The target was an HMA domain-containing protein from Archaea, possibly a single domain of a longer chain.

Target sequence: MLAAWAWEPELWLWNDYQKIKKLKIHMEVKKMKKKITVEGMHCASCATNIERSLKKISGVESAKVSMMTRKAIIEADEKVTDEELKKAVARAGYKAISIE

The site ran across two helical stretches and the loops and strands beside them. The binder was an antibody Fv, with its heavy chain (HC) and light chain (LC) each numbered sequentially.

Starting design: VH: QVQLVQSGAEVRKPGASTKVSCKASGYTFTESLYHWVRQAPGQGLEWMGIILDFTRFATYAQKLQGRVTMTRDTSTSTVYMELSSLRSEDTAVYYCARTSVAEDYDDSISSYWGQGTLVTVSS VL: QSVLTQPSSVSGTPGQRVTISCSGSSSNIGNELINWYQQLPGTAPKLLIYGNSRRLSGVPDRFSGSKSGTSASLAISGLQSEDEADYYCAALGINNFVEVFGGGTKLTVL

Co-folded model of the target and the binder:
Amino acid sequence: MLAAWAWEPELWLWNDYQKIKKLKIHMEVKKMKKKITVEGMHCASCATNIERSLKKISGVESAKVSMMTRKAIIEADEKVTDEELKKAVARAGYKAISIE
Amino acid sequence: QVQLVQSGAEVRKPGASTKVSCKASGYTFTESLYHWVRQAPGQGLEWMGIILDFTRFATYAQKLQGRVTMTRDTSTSTVYMELSSLRSEDTAVYYCARTSVAEDYDDSISSYWGQGTLVTVSS
Amino acid sequence: QSVLTQPSSVSGTPGQRVTISCSGSSSNIGNELINWYQQLPGTAPKLLIYGNSRRLSGVPDRFSGSKSGTSASLAISGLQSEDEADYYCAALGINNFVEVFGGGTKLTVL
Repeated sequence: MLAAWAWEPELWLWNDYQKIKKLKIHMEVKKMKKKITVEGMHCASCATNIERSLKKISGVESAKVSMMTRKAIIEADEKVTDEELKKAVARAGYKAISIE
Repeated sequence: QVQLVQSGAEVRKPGASTKVSCKASGYTFTESLYHWVRQAPGQGLEWMGIILDFTRFATYAQKLQGRVTMTRDTSTSTVYMELSSLRSEDTAVYYCARTSVAEDYDDSISSYWGQGTLVTVSS
Repeated sequence: QSVLTQPSSVSGTPGQRVTISCSGSSSNIGNELINWYQQLPGTAPKLLIYGNSRRLSGVPDRFSGSKSGTSASLAISGLQSEDEADYYCAALGINNFVEVFGGGTKLTVL
């Protein structure tokens, strides 16, 4: 004889909590850091153009390009692919030699 | 695809309540959040609270706690915001917004806003 | 509770790149998700950027969001007259769903 408690308030709140937790997992942003070595960078405007091209990628949070080291340091959503990064560098007129 | 249609403009006296509706058309089974945001004339946006359409969870802005209640009616795909003990500073356009999050690997979202409801509180 | 500071106005001419800053009153802006909203005069706001840098479907790629440390930025390249609007940053607490708006920035296209 077990019937009467199927709607326990604490169980109801726990079920709601699980649905909310699932939503939070969907909203979570997992970051990654990438370092791109770029060929052909000769001037300060080159660095700026590469930065702007990289930042146009949906999910790239920051891009810092140094003409001196010829590297771009990217902070991005882990869903951003190396292929997207290579395409962005190519779109700015340069070549990504390596991405780590 | 999804449209949010809000109830019409209202004029209320101080101390009264208002209940603004927000009806979704083109409703799907996706899990969604409804935000309520208001904007006093010439002012910026102010977040009021959120309700989820798949559970009874709601949370409200601290300054409105005790005066605001957000509810839903899943049979009509409508959410409601009720604000009680109205004051002249509650005069604003009230917006509802629906945000849905896609499945895991896409992470894309959809976002829709209602047209806004002007609530004027005057003595 | 975070306070978000935006410039009250920015301006640019067609074709230019403009940026709109959004800074927190504390270092914890890095622990919240930043959204950007556009509000054309007399209309409802609309979401442009969510999750710091993710662009909503249908938003042109000339709009981009970035975040570093305690500040976030909305960049608009190739400025167009239709971009004249108010822009709001907002910090979304993923754990509590509380959203806090900045004061807004009026963008004027000269």

HC mainly faced the target helix from D16 to M27. LC covered the end of that helix, the following loop around target V29, and target K56 to E61. All structures and outcomes were computed rather than measured, with the effect of each change inferred from how a model rated the predicted interface. Each variant was made from the best design so far, called the parent.

## Variant 1

HC Y105L and I109Y changed two CDR-H3 residues that had no consistent contact with the target. Against the parent, the advantage in predicted binding went to the variant, and both edits were kept. HC L105 still made no lasting contact, HC Y109 grazed target M27, and HC F54 gained packing on target I20. An aromatic ring beside methionine may have helped, but these small changes did not clearly explain the gain.

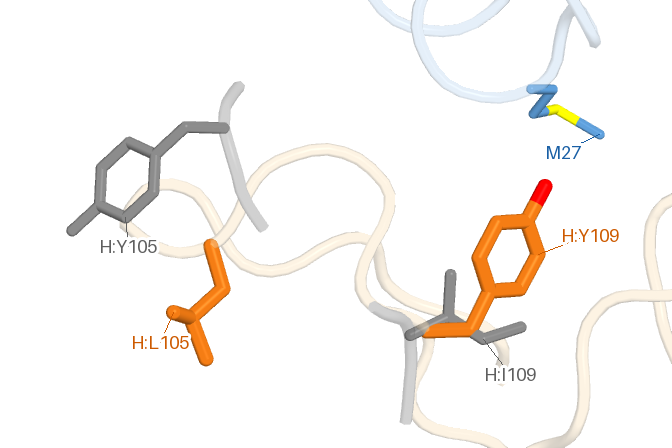
HC I109Y and Y105L with target M27, showing old side chains in gray, new ones in orange and target residues in blue. The close-ups each come from a single predicted structure, whose polar contacts are dashed; the text goes by what most predictions agree on, which may be fewer bonds.

## Variant 2

HC L33M and F54N came with LC S53F. HC L33 had packed against target L23 and M27, and HC F54 against target K19, I20 and L23. LC S53, in CDR-L2, had hydrogen-bonded twice to the backbone of target G59 and touched target E61. In silico, the edits sharply lowered affinity and were dropped. No reliable pose emerged. Losing aromatic cover on the helix or crowding the G59 loop could each have been responsible.

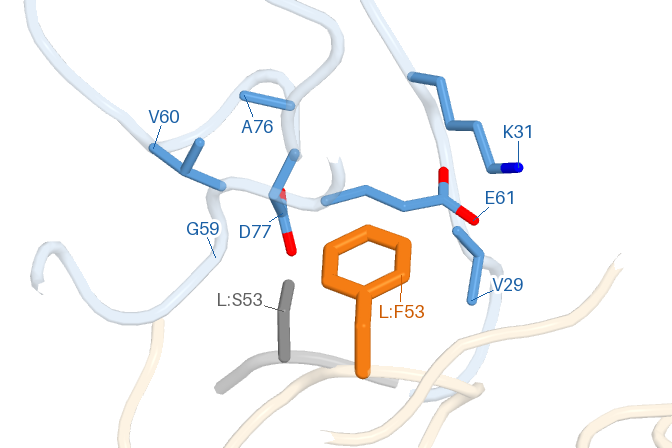
LC S53F with target V29, K31, G59 to E61 and D77.

## Variant 3

LC R55L replaced a CDR-L2 arginine that hydrogen-bonded to the backbone of target K56 and, through its own backbone, to target S58. LC I94V shortened a CDR-L3 residue resting on target K24 and M27. The modelled grip loosened greatly, so the parent stayed. The variant could not be placed with confidence, perhaps because a leucine side chain cannot donate hydrogen bonds and valine offers less packing surface.

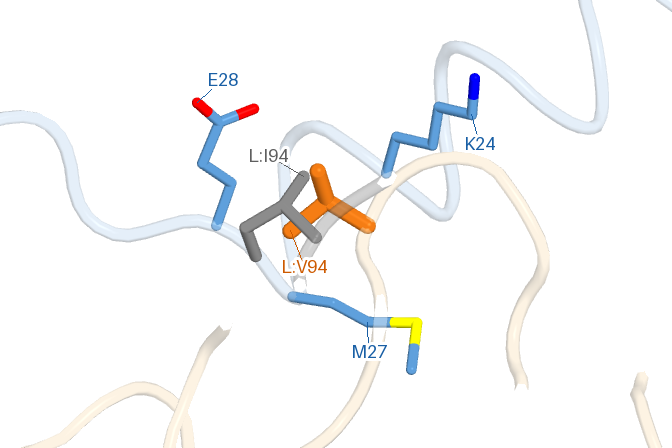
LC I94V with target K24, M27 and E28.

## Variant 4

HC T55R and V101Q changed a CDR-H2 threonine hydrogen-bonded to target D16 and a CDR-H3 valine lying against target H26. Predicted binding favored the parent by a wide margin. The variant had no dependable pose. Although arginine can pair with aspartate, it may have been too long here, or glutamine may have packed poorly on the histidine.

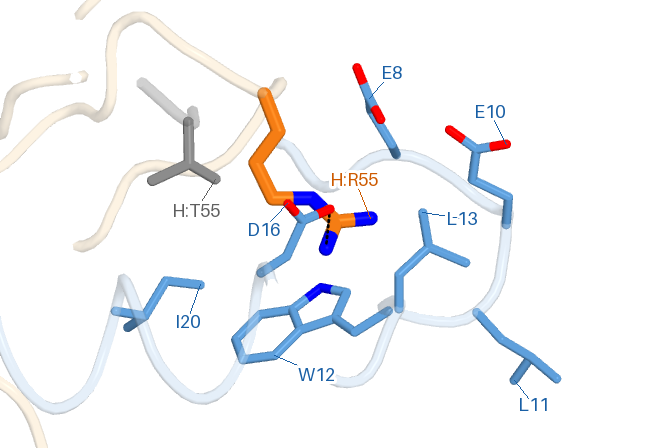
HC T55R with target W12, L13, D16 and I20.

## Variant 5

LC L33F enlarged the CDR-L1 residue touching target V29, while LC S53I replaced the serine bonded to target G59. The pair was predicted to lower affinity steeply and was discarded. The binding geometry became uncertain. Either larger side chain might have crowded its target loop, and isoleucine also lacked the serine hydroxyl.

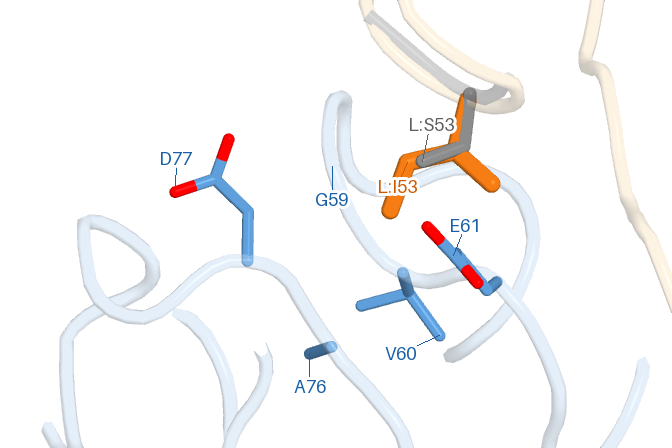
LC S53I, overlaid on the parent's pose, with target G59 to E61, A76 and D77.

## Variant 6

HC F57Y and Y109L altered residues that only brushed target I20 and M27, respectively. The computed grip loosened, and neither edit was kept. HC Y57 still brushed target I20, HC L109 lightly touched target H26, and HC R56 picked up target W12. Losing the ring near target M27 was a plausible cause, consistent with variant 1, though it was not isolated.

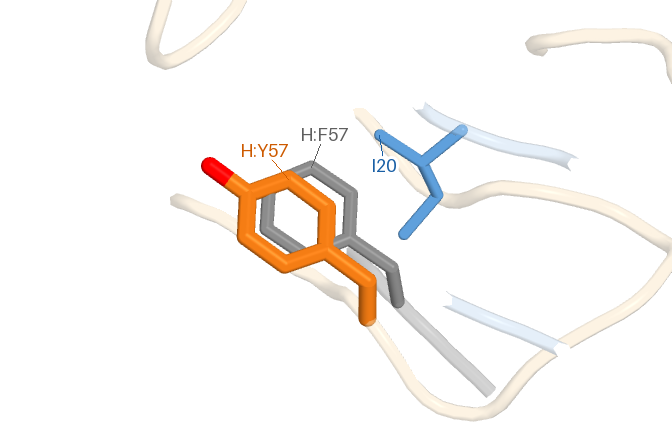
HC F57Y with target I20.

## Variant 7

LC L33I changed the leucine on target V29, and LC G51K added a side chain where CDR-L2 had just skimmed target V29 and E61. The variant held a large advantage in predicted binding and became the parent. LC I33 kept the V29 contact, while LC K51 lay along target M27 and V29 and hydrogen-bonded to the backbone of target H26. HC D107 gained a hydrogen bond to target H26 and HC L52 reached target L23, although HC F54 lost target I20.

Lysine probably suited this spot because a helix end exposes backbone carbonyls to its amine, while its aliphatic stem can cover nonpolar neighbors. The share due to LC L33I remained unknown.

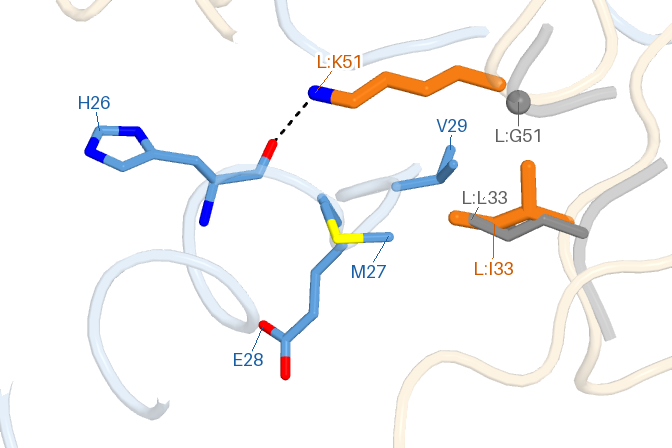
LC G51K and L33I with target H26 to V29.

## Variant 8

HC D107Q, LC K51W and LC S53Q replaced residues hydrogen-bonded to target H26, the H26 backbone and the G59 backbone, respectively. Modelled affinity fell heavily, and the parent was retained. No convincing pose was found. Disturbing three polar anchors at once was probably too much, but their costs could not be separated.

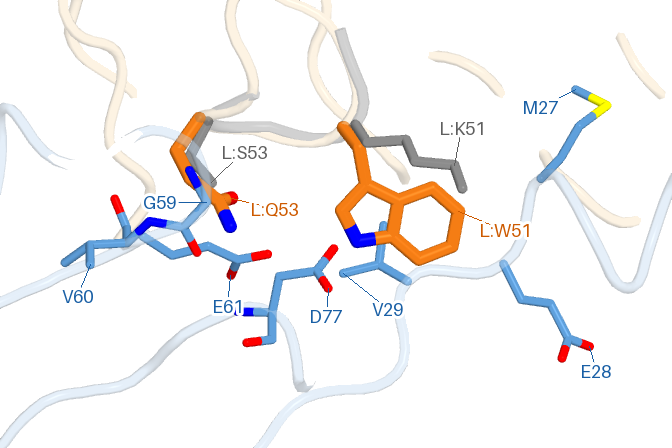
LC K51W and S53Q, overlaid on the parent's pose, with target M27 to V29 and G59 to E61.

## Variant 9

HC R56P replaced a CDR-H2 arginine leaning on target W12, while HC A102S and S111D changed CDR-H3 residues without stable target contacts. The predicted grip tightened, and all three edits were carried forward. HC P56 only grazed target D16, and the other two still made no steady contact.

Nearby, HC F54 regained target I20, HC T55 hydrogen-bonded to target D16, and HC V101 reached target M27. HC L52 lost target L23, and LC F97 lost target M27. The benefit may have been indirect, for example through proline stiffening its loop.

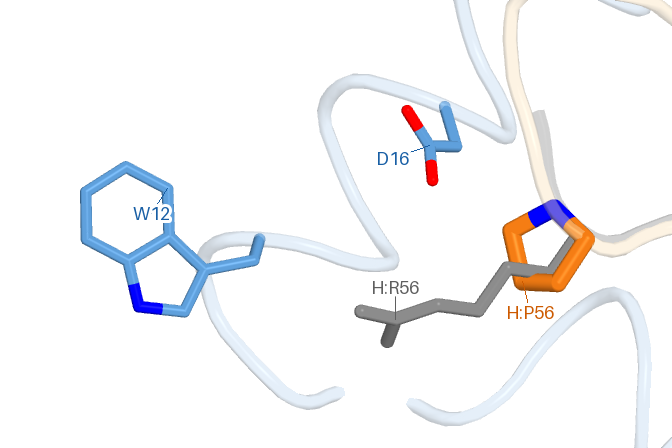
HC R56P with target W12 and D16.

## Variant 10

HC D107S removed an aspartate that hydrogen-bonded to target H26 and formed a salt bridge with target K30. LC K51G removed the lysine that covered target M27 and V29 and bonded to the backbone of target H26 and E28. The parent kept a large lead in predicted binding. The variant adopted a different pose, with neither new residue in steady contact. Earlier parents had managed with LC G51, so losing both anchors together may have caused the shift.

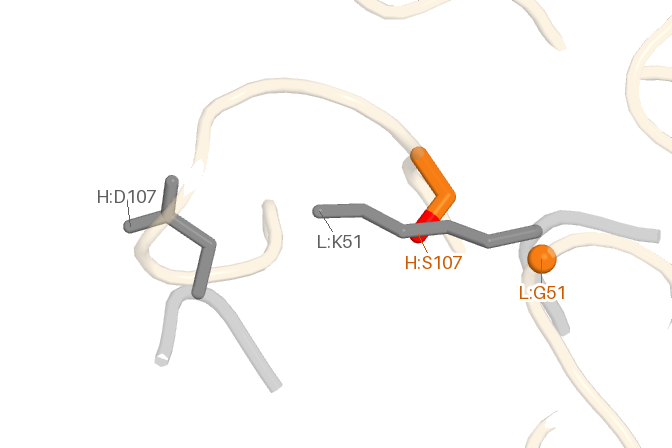
LC K51G and HC D107S, with the parent overlaid on the variant's pose.

## Variant 11

HC T55S trimmed the threonine that bonded to target D16 and touched target I20. LC G30E changed a CDR-L1 glycine with no regular contact. In silico, affinity was about unchanged, and the parent stayed. HC S55 made only light contact with target D16 and I20, and LC E30 found no steady partner, suggesting that the threonine's full contacts were dispensable.

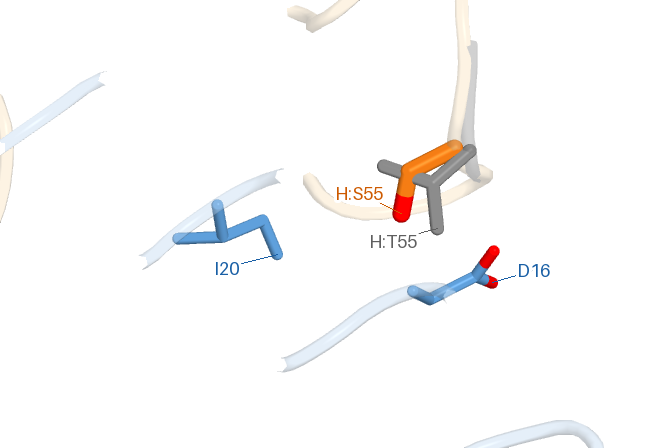
HC T55S with target D16 and I20.

## Variant 12

HC E31S and T55P came with LC I33A. The old residues had contacted target K19, target D16 and I20, and target E28 and V29, respectively. The modelled grip became far looser, and the edits were dropped. No trustworthy pose remained. Proline lacked a hydroxyl and may have distorted CDR-H2 beside HC P56, while the two shortened side chains probably gave up packing.

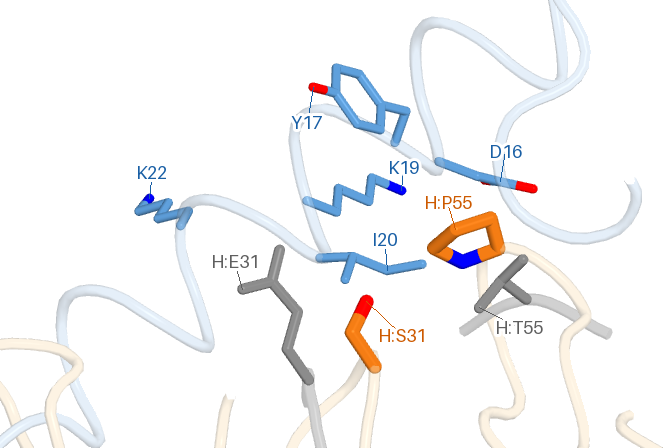
HC T55P and E31S, overlaid on the parent's pose, with target D16, Y17, K19, I20 and K22.

## Variant 13

HC T55S again changed the threonine on target D16 and I20, now alongside HC L105E at a position with no persistent contact. Predicted binding was roughly a tie, leaving the parent in place. HC S55 rested against target D16, and HC E105 remained without a partner. Serine again seemed adequate, and HC position 105 appeared not to need a hydrophobic residue.

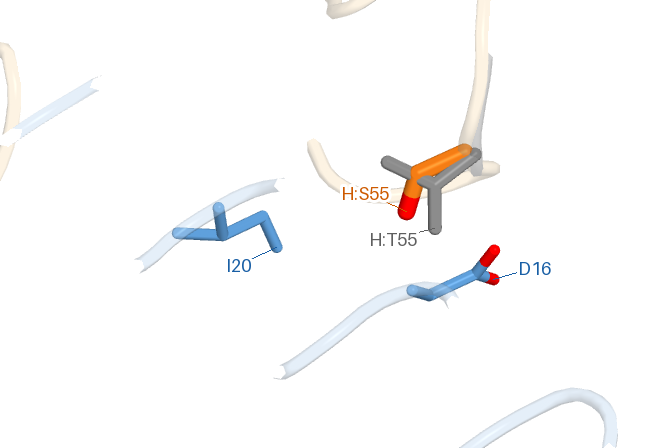
HC T55S beside target D16 and I20.

## Variant 14

HC F57E replaced a ring that skimmed target I20, and LC I94L reshaped a residue against target K24, M27 and E28. The edits were predicted to leave affinity much the same and were not adopted. HC E57 made no steady contact, while LC L94 kept target M27 and E28. HC T55 lost packing on target D16, as did LC I33 on target E28. The ring was probably peripheral, and leucine a sufficient substitute.

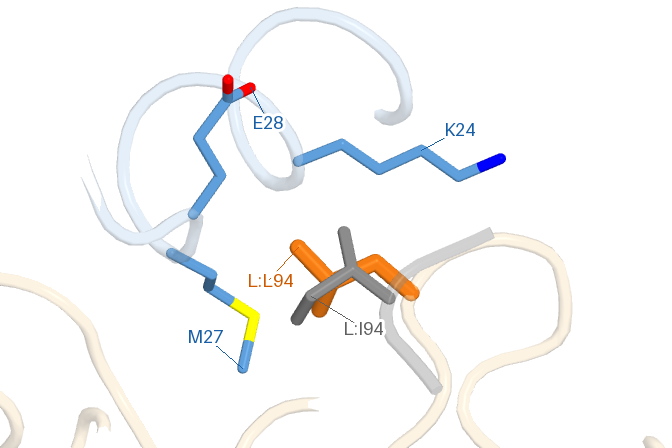
LC I94L with target K24, M27 and E28.

## Variant 15

HC D107Q neutralized the aspartate paired with target H26 and K30, and LC S53K lengthened the serine nestled against target G59 to E61. The computed grip weakened drastically, and both edits were rejected. The pose could not be confidently assigned. A lost salt bridge and a crowded loop were both plausible causes.

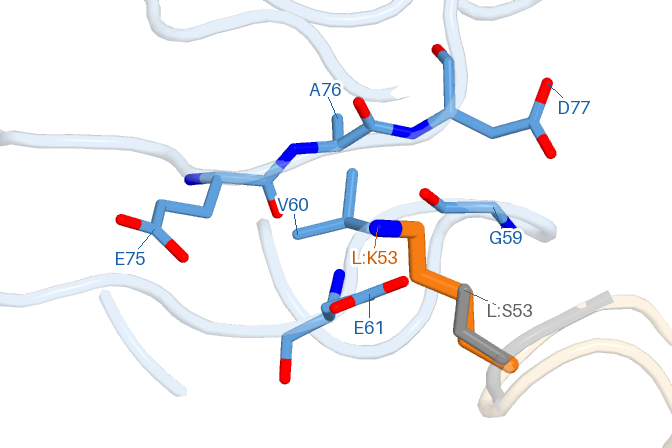
LC S53K, overlaid on the parent's pose, with target G59 to E61 and E75 to D77.

## What the predictions favored

Variant 9 was the best overall, with far better predicted binding than the start. It carried HC R56P, A102S, Y105L, I109Y and S111D, plus LC L33I and G51K.

Final design: VH: QVQLVQSGAEVRKPGASTKVSCKASGYTFTESLYHWVRQAPGQGLEWMGIILDFTPFATYAQKLQGRVTMTRDTSTSTVYMELSSLRSEDTAVYYCARTSVSEDLDDSYSDYWGQGTLVTVSS VL: QSVLTQPSSVSGTPGQRVTISCSGSSSNIGNEIINWYQQLPGTAPKLLIYKNSRRLSGVPDRFSGSKSGTSASLAISGLQSEDEADYYCAALGINNFVEVFGGGTKLTVL

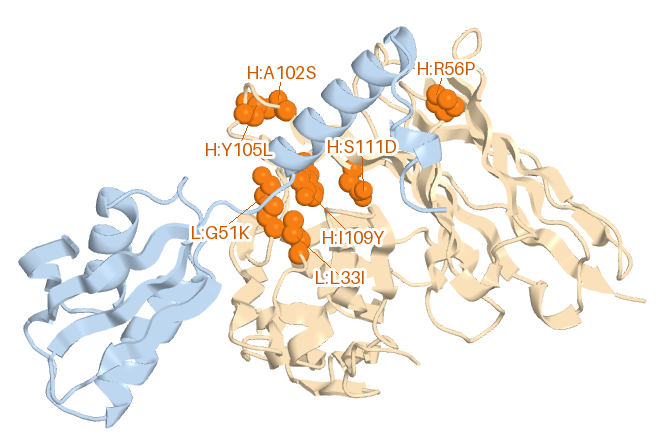
The final complex, with the target pale blue, the binder pale orange and side chains that differ from the start as orange spheres.

The predictions favored nonpolar cover over target I20, L23 and M27, supplied by HC L33, L52, F54, V101 and Y109 and LC I94 and F97, with aliphatic LC I33 on target V29. Around the helix end they favored charged partners: LC K51 for the exposed backbone, and HC E103 and D107 for target K22, H26 and K30. Along target K56 to E61, they favored hydrogen bonds from LC N52, a small S53 and R55. Either threonine or serine served at HC 55, opposite target D16.

HC 57 and 105 and LC 30 tolerated glutamate. The changes to avoid appeared to be larger residues at LC 53, loss of the HC 107 acid or the LC 51 and 55 bases, arginine or proline at HC 55, and phenylalanine or alanine at LC 33. Each was tested only alongside other edits, so these preferences remained inferences.